Varying an antibody against a helix-turn-helix domain

The surface this antibody covered was a patch of helices and neighboring loops on a helix-turn-helix type 11 domain-containing protein. It mixed acidic and basic side chains with nonpolar ones and stretches of exposed backbone. All the structures described here were modeled, so every effect on binding is a prediction and none is a measurement.

Target sequence: MTIKPSKTQTSFLRRLLVAYLIDNDFNTVPKIIDATGMPRRTAQDTIKALHEIEVKIEQSARGEYRITDWGAVNKDWVKNNLRHVCEVLSYLNVEI

Starting antibody Fv: VH: QVQLQESGPGLVKPSETLSLTCTVSGFTNPYTFSHWVRQAPGKGLEWLGVISRSGSAKYNTPFTSRLTISVDTSKNQFSLKLSSVTAADTAVYYCARNDEGVIAHWGQGTLVTVSS VL: EIVLTQSPDFQSVTPKEKVTITCRASQSVDDNLHWYQQKPDQSPKLLIKHATELLSGIPSRFSGSGSGTDFTLTINSLEAEDAATYYCQQQTGWPYTFGQGTKLEIK

The two are predicted to dock like this:
Amino acid sequence: MTIKPSKTQTSFLRRLLVAYLIDNDFNTVPKIIDATGMPRRTAQDTIKALHEIEVKIEQSARGEYRITDWGAVNKDWVKNNLRHVCEVLSYLNVEI
Amino acid sequence: QVQLQESGPGLVKPSETLSLTCTVSGFTNPYTFSHWVRQAPGKGLEWLGVISRSGSAKYNTPFTSRLTISVDTSKNQFSLKLSSVTAADTAVYYCARNDEGVIAHWGQGTLVTVSS
Amino acid sequence: EIVLTQSPDFQSVTPKEKVTITCRASQSVDDNLHWYQQKPDQSPKLLIKHATELLSGIPSRFSGSGSGTDFTLTINSLEAEDAATYYCQQQTGWPYTFGQGTKLEIK
Repeated sequence: MTIKPSKTQTSFLRRLLVAYLIDNDFNTVPKIIDATGMPRRTAQDTIKALHEIEVKIEQSARGEYRITDWGAVNKDWVKNNLRHVCEVLSYLNVEI
Repeated sequence: QVQLQESGPGLVKPSETLSLTCTVSGFTNPYTFSHWVRQAPGKGLEWLGVISRSGSAKYNTPFTSRLTISVDTSKNQFSLKLSSVTAADTAVYYCARNDEGVIAHWGQGTLVTVSS
Repeated sequence: EIVLTQSPDFQSVTPKEKVTITCRASQSVDDNLHWYQQKPDQSPKLLIKHATELLSGIPSRFSGSGSGTDFTLTINSLEAEDAATYYCQQQTGWPYTFGQGTKLEIK
């Protein structure tokens, strides 16, 4: 029996993953979906929820996102723990 | 226009390894996922597994001990090896790729028969 | 594993009639439900993504509806070329799964 991660844990880690992807040129919903296989609604909702962890973004007229403020998030931790994040979310490893 | 083409032997003996290669041509997003799907004669579609350009893979549960999917980005190819085959592995094998996260581009399929 | 159950397994249909095919998921897949058409000796062709989004080049007589666990593919005025097997497919998590298929034949 495997222990299923909580919705709190997966929601937080998914936000970290999406912020990392935006910062690495996967900066549109289609690119995020292509890189992770996550559902489209999940990608959209995760982007909208970045402000809840104090990560600030801007969106261009073409729907491209950019991180303007990482807030309290340690982006080096995200980069260095990406495999763990993907494992908890049950996504393929997105090493780019 | 993305095109996928399966290649490999059409006949494999029981207990041996089934090996297929998919060649991807045309314009495509390099970061999207590649899949193997099979269809036994007269039966439905069965998803086998997926691989990313980085070589990270997931396999359908019945195949985790026998299936290996690999990628060679320099050749625009990904491949499948299924070990210890039986007659139950006789099927048309399709390679496929995502477009905007959904399986959208399919090869024409290749029949692999497992027989003595 | 998420099981997709289609209904009916088989249907013989008169041209120009409305055809409805259902797909039920064993647990919620939200809108991550896609529909494929497969004609004899051909590879599958994506018709509808995310339950309702018709792909470019697919005739407008095709439509999809539903979310969560109950989904419907509709062909509003069947044409002879629509004789095929139809599959639903989910991508909510691993493994991906297909429904067992619905075969449509023309009377």

Antibody residues carry H: for the heavy chain or L: for the light chain, and target residues have no prefix. Numbering runs sequentially along each chain. Each mutant was built on and compared with the best design so far, called the template.

The first mutant combined H:G101W in CDR-H3 with L:N32E in CDR-L1. The glycine's backbone had hydrogen-bonded to D34, and the asparagine had rested against P39. The pair was predicted to weaken binding greatly. The antibody could not be placed reliably on the target, so neither replacement could be singled out as the cause.

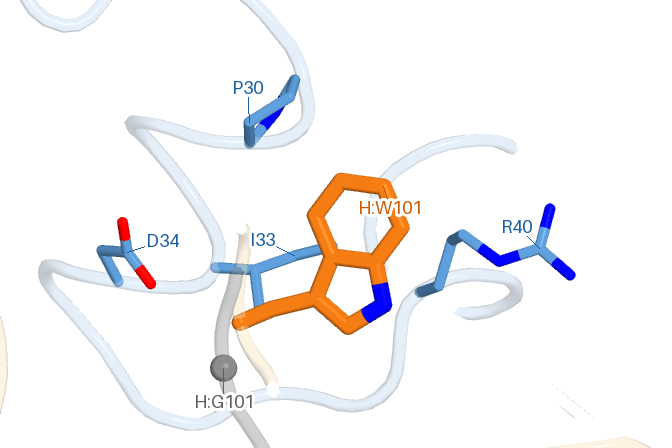
H:G101W near P30, I33, D34 and R40, with the old side chain in gray, the new one in orange and target residues in blue. The close-ups each come from a single predicted structure, whose polar contacts are dashed; the description keeps to bonds found in a majority of the models.

H:G101Y changed only that glycine, with its backbone bond to D34. This mutant came out far behind in the prediction. The tyrosine kept the bond and leaned on I33, but H:T32 lost its hydrogen bond to D34. A large ring here probably crowded the fit against the helix.

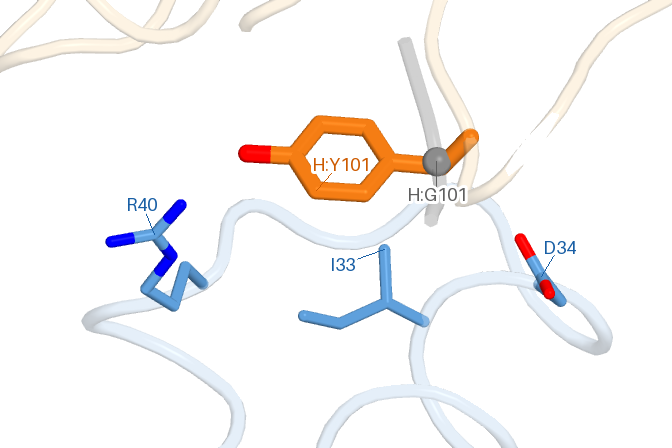
H:G101Y with target residues I33, D34 and R40.

In CDR-L3, L:Y96F removed the hydroxyl from a tyrosine that only grazed G37. Predicted binding was essentially unchanged, and the template stayed. The phenylalanine made no lasting contact with the target, suggesting that the hydroxyl had contributed little.

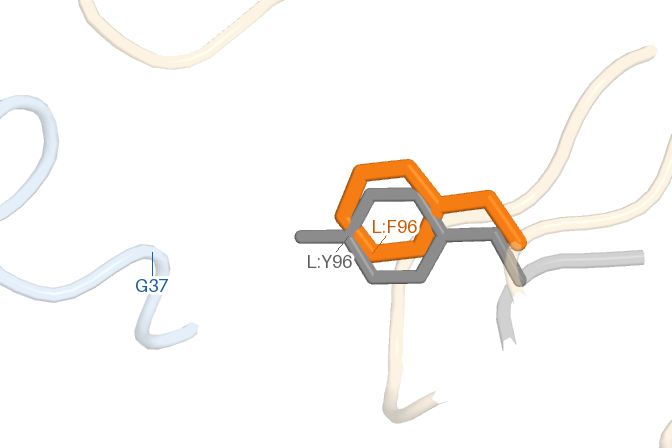
L:Y96F beside target residue G37.

Next, H:K58R in CDR-H2 was paired with L:N32F. The lysine had lain against L92 and the asparagine against P39. Together they were predicted to weaken binding sharply. No dependable arrangement of the complex emerged, leaving no contacts to explain the loss.

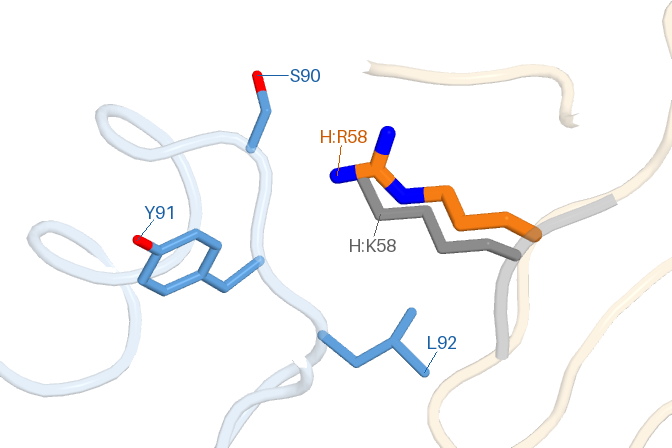
H:K58R with target residues S90, Y91 and L92.

H:S56E and H:N98P altered CDR-H2 and CDR-H3. The serine had touched L92 and N93 and hydrogen-bonded to the N93 backbone, while the asparagine had just brushed D34. The mutant came out behind in the prediction. Both new residues kept those contacts, but hydrogen bonds vanished from H:T32 and H:E100 to D34, and from L:W94 to S90. Proline may have reshaped its loop, though its effect could not be separated from the glutamate's.

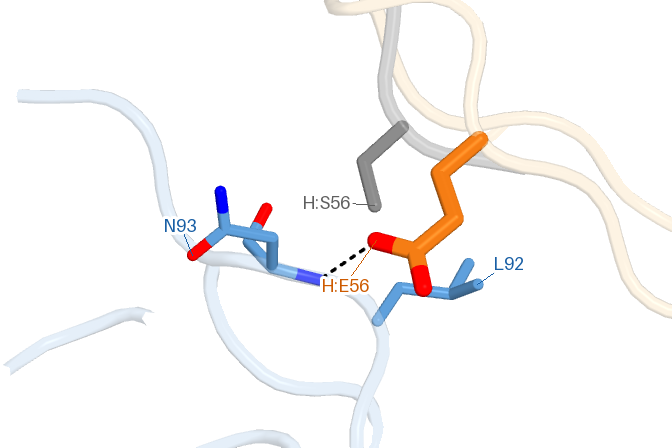
H:S56E next to target residues L92 and N93.

H:T32A and H:F33L changed neighbors in CDR-H1. The threonine had pressed against D34 and hydrogen-bonded to it, and the phenylalanine had covered A35, T36, G37 and L92. This pair was predicted to strengthen binding, and it became the template.

The alanine scarcely reached D34, while the leucine sat against D34 and L92. H:N98 gained a hydrogen bond to D34, and L:W94 settled against G37. In exchange, H:V50 left L92, and the bonds from H:S54 to N93 and from H:E100 to D34 dropped out. Smaller side chains may have let the loops seat differently, but neither replacement could be credited alone.

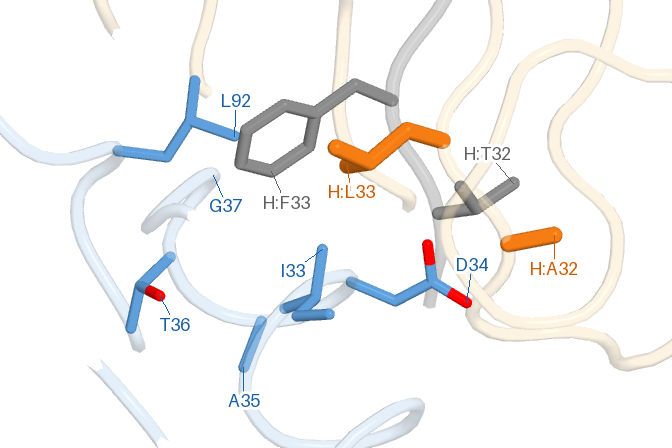
H:F33L and H:T32A with the target stretch from I33 to G37 and with L92.

L:N32D put a negative charge on the residue lying against P39 while barely altering its shape. It came out ahead in the prediction and was carried forward. The aspartate hydrogen-bonded to the backbone of R40, and a short acid plausibly suited both that backbone and the nearby arginines. Glutamate and phenylalanine had been tried here only alongside other replacements, so their own effects remained unknown.

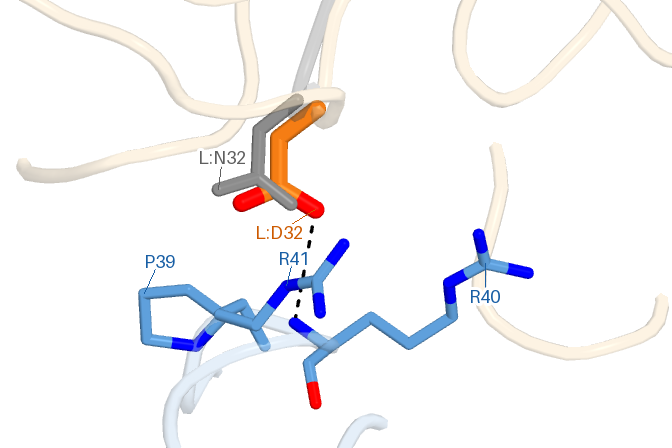
L:N32D among target residues P39, R40 and R41.

H:V102A trimmed a CDR-H3 valine that had no consistent contact with the target. The prediction stayed level, and the valine was retained. The alanine grazed D34, while H:L33 traded its packing on D34 for a backbone bond to it and contact with A35 and T36. H:N29 and H:N98 lost their bonds to D34, so gains and losses may have canceled.

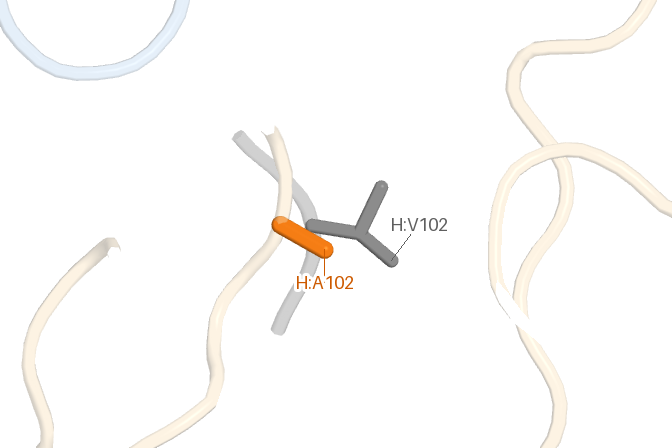
H:V102A, with no target residue near enough to be drawn.

In CDR-H1, H:N29Y replaced an asparagine that hydrogen-bonded to D34. The replacement was predicted to strengthen binding and joined the template. The tyrosine lay against K31 and D34, while L:D31 lost a salt bridge it had been making with R41. Broad contact between the ring and the helix apparently outweighed the polar interactions given up.

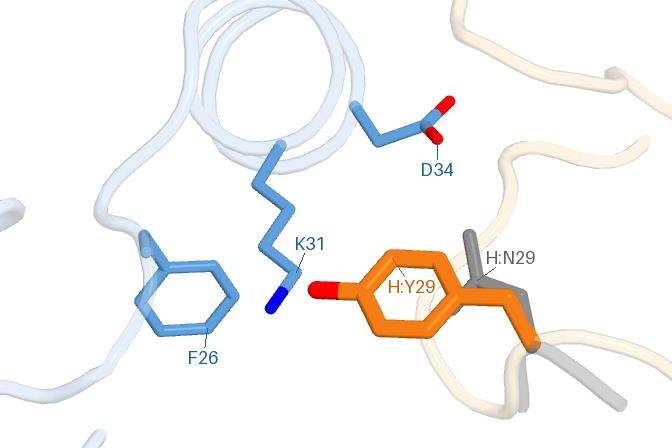
H:N29Y with target residues F26, K31 and D34.

H:S54D and L:T92E added acids to CDR-H2 and CDR-L3. In this template the serine again bonded to the N93 backbone and also touched E95, while the threonine skimmed P39. Predicted binding hardly moved, and neither was kept. The aspartate bonded to the backbone of E95 but sat near its negative charge, perhaps offsetting any benefit. The glutamate rested on P39, and L:H50 lost a hydrogen bond to R40.

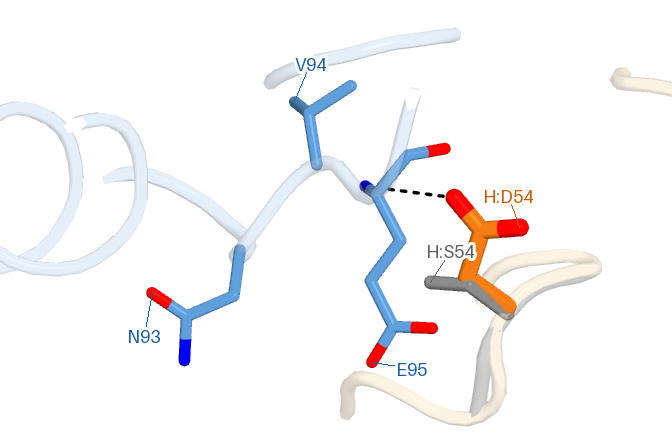
H:S54D alongside target residues N93, V94 and E95.

L:T92M put a longer, nonpolar side chain in place of the threonine at the edge of P39. It came out even with the template in the prediction and was set aside. Methionine made fuller contact with P39, but that contact seemed to be worth little.

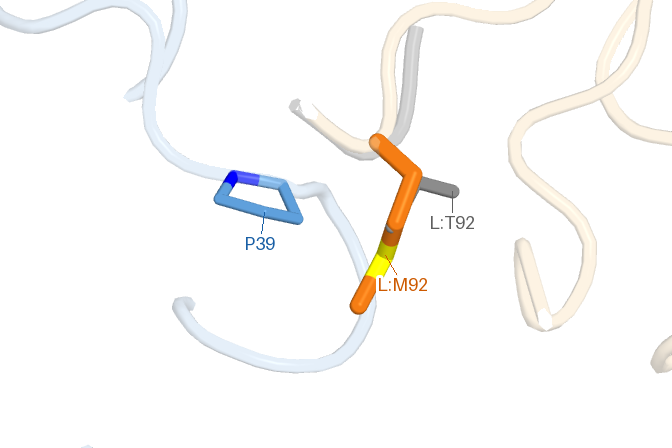
L:T92M beside target residue P39.

H:E100D shortened a CDR-H3 glutamate that leaned on P30. No real change in binding was predicted, so the glutamate stayed. The aspartate only just reached P30, which suggested that close packing there was dispensable.

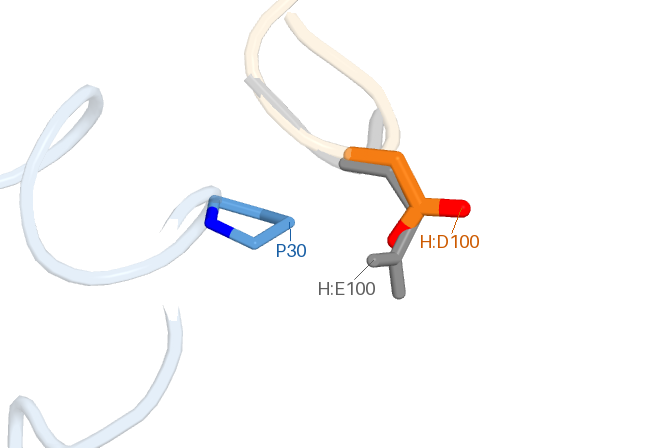
H:E100D near target residue P30.

In CDR-L2, L:H50Q replaced a histidine that lay against R40 and hydrogen-bonded to it. The prediction was about the same, and the template stood. Glutamine kept the packing without the bond, and L:E53 lost its salt bridge to R40. The contacts did not explain why these losses cost so little.

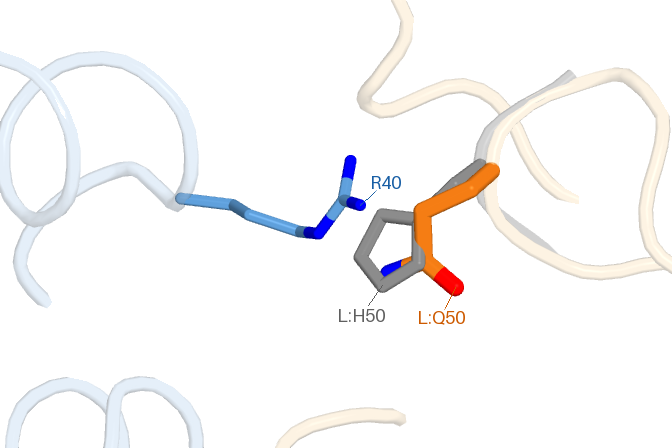
L:H50Q with target residue R40.

H:Y31K exchanged the CDR-H1 tyrosine resting on F26 for a lysine. This left predicted binding much as it was, and the replacement was not adopted. Lysine also rested on F26, its hydrocarbon stem presumably standing in for the ring.

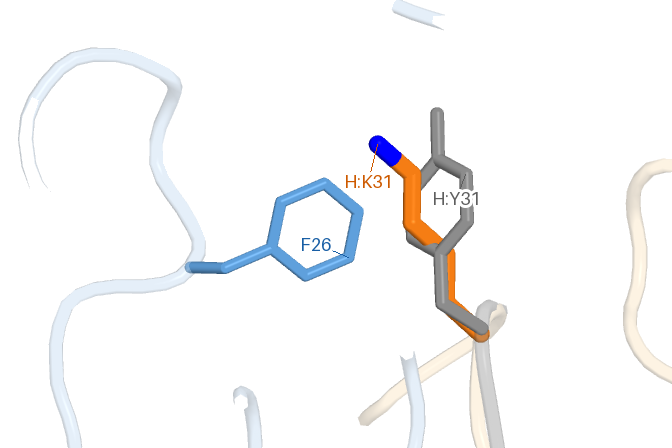
H:Y31K next to target residue F26.

H:Y29R came together with L:Y96S. The heavy-chain tyrosine had covered K31 and D34, and the light-chain one had brushed G37. The mutant fell far behind in the prediction. Arginine formed a salt bridge with D34, but serine had no stable contact, and hydrogen bonds were lost from H:L33 and H:N98 to D34 and from L:D32 to R40. Removing either ring might have unsettled the interface by more than a salt bridge could repay.

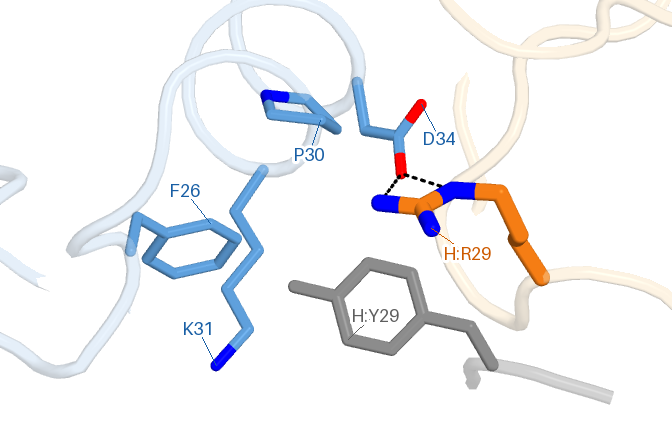
H:Y29R with target residues F26, P30, K31 and D34.

Another mutant joined H:L33Y with L:W94H in CDR-L3. The leucine had touched D34 and L92, with its backbone bonded to D34. The tryptophan had lain against G37 and L92 and bonded to the S90 backbone. The combination was predicted to weaken binding severely.

The tyrosine spread over A35, T36, G37 and L92 and bonded to the T36 and G37 backbones. H:Y29 also reached F26, H:S52 met L92, and H:K58 bonded to the S90 backbone. The histidine, however, had no sustained hold on the target. Losing the tryptophan's contacts, the leucine's grip on D34, or both probably outweighed all these additions.

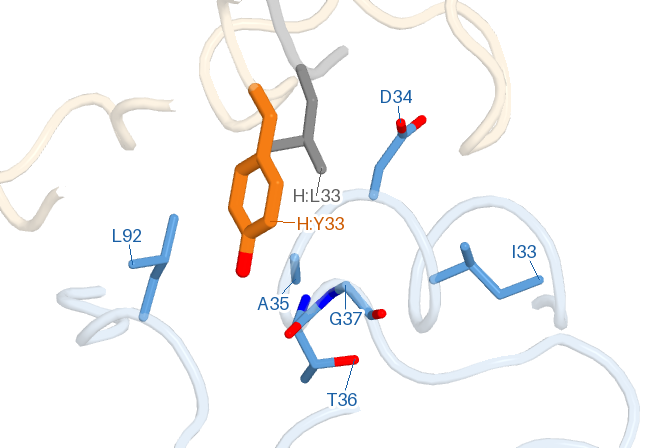
H:L33Y with target residues I33 through G37 and L92.

H:A32N was then combined with H:S54D. The alanine had been in faint contact with D34, and the serine had bonded to the N93 backbone and touched E95. The result was a predicted tie, leaving the template in place. Asparagine added a hydrogen bond to D34, and aspartate again bonded to the E95 backbone close to a like charge. Since the other mutant with H:S54D was also neutral, both effects were plausibly small.

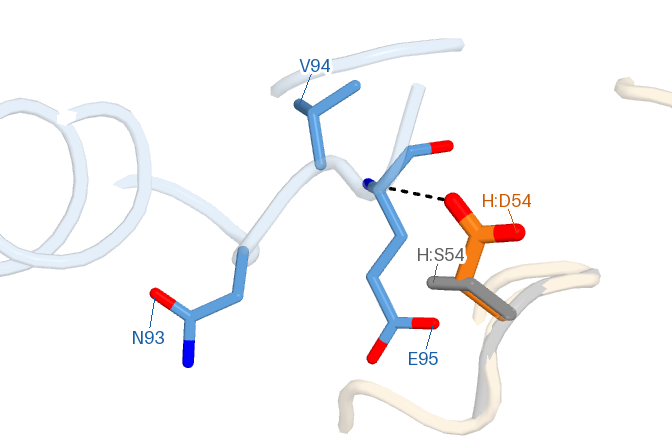
H:S54D near target residues N93, V94 and E95.

L:T92Y placed an aromatic ring where threonine had skimmed P39. It came out neither ahead nor behind in the prediction and was not kept. The tyrosine and L:D32 both met P39, and L:D31 regained its salt bridge with R41. As with glutamate and methionine, extra contact from this position appeared to add little.

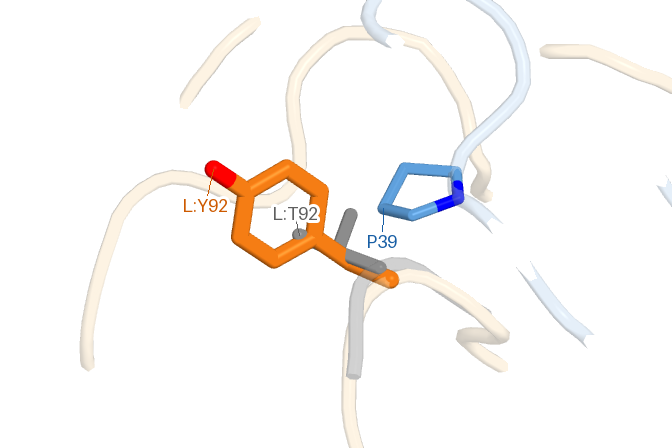
L:T92Y beside target residue P39.

The best design overall carried H:N29Y, H:T32A, H:F33L and L:N32D. It came out far ahead of the starting antibody in the prediction, and its interface was modeled with confidence.

Final antibody Fv: VH: QVQLQESGPGLVKPSETLSLTCTVSGFTYPYALSHWVRQAPGKGLEWLGVISRSGSAKYNTPFTSRLTISVDTSKNQFSLKLSSVTAADTAVYYCARNDEGVIAHWGQGTLVTVSS VL: EIVLTQSPDFQSVTPKEKVTITCRASQSVDDDLHWYQQKPDQSPKLLIKHATELLSGIPSRFSGSGSGTDFTLTINSLEAEDAATYYCQQQTGWPYTFGQGTKLEIK

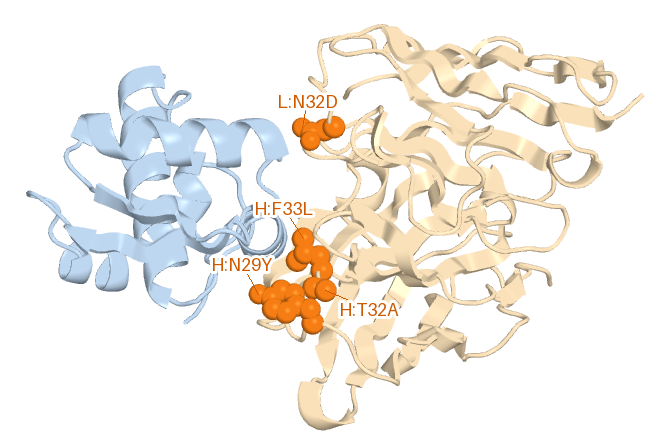
The whole final complex, with the target in pale blue, the antibody in pale orange and the side chains that differ from the start as orange spheres.

The predictions favored a binder that fitted closely around D34. That meant a tyrosine at H:29 lying along K31 and D34, the compact pairing of H:A32 and H:L33, and an asparagine at H:98 supplying a hydrogen bond. Glycine at H:101 seemed to leave the room this fit needed.

Around R40, the favored surface was acidic, with a short aspartate at L:32 bonding to the backbone and L:D31 and L:E53 forming salt bridges, although the L:E53 bridge appeared dispensable. At L92, the best design offered packing from H:L33, H:S56, H:K58 and the large ring of L:W94. That tryptophan and the serines at H:54 and H:56 also bonded to the nearby target backbone.

The replacements tried at H:31, H:54, H:100, H:102, L:50 and L:92 made little predicted difference, as did L:Y96F. The clearest thing to avoid was a bulky aromatic at H:101. Proline at H:98 and the removal of H:Y29 or L:W94 also looked risky, though each was seen only in a double mutant. Added contacts alone were a poor guide to predicted binding, especially when they came with a disturbed fit around D34.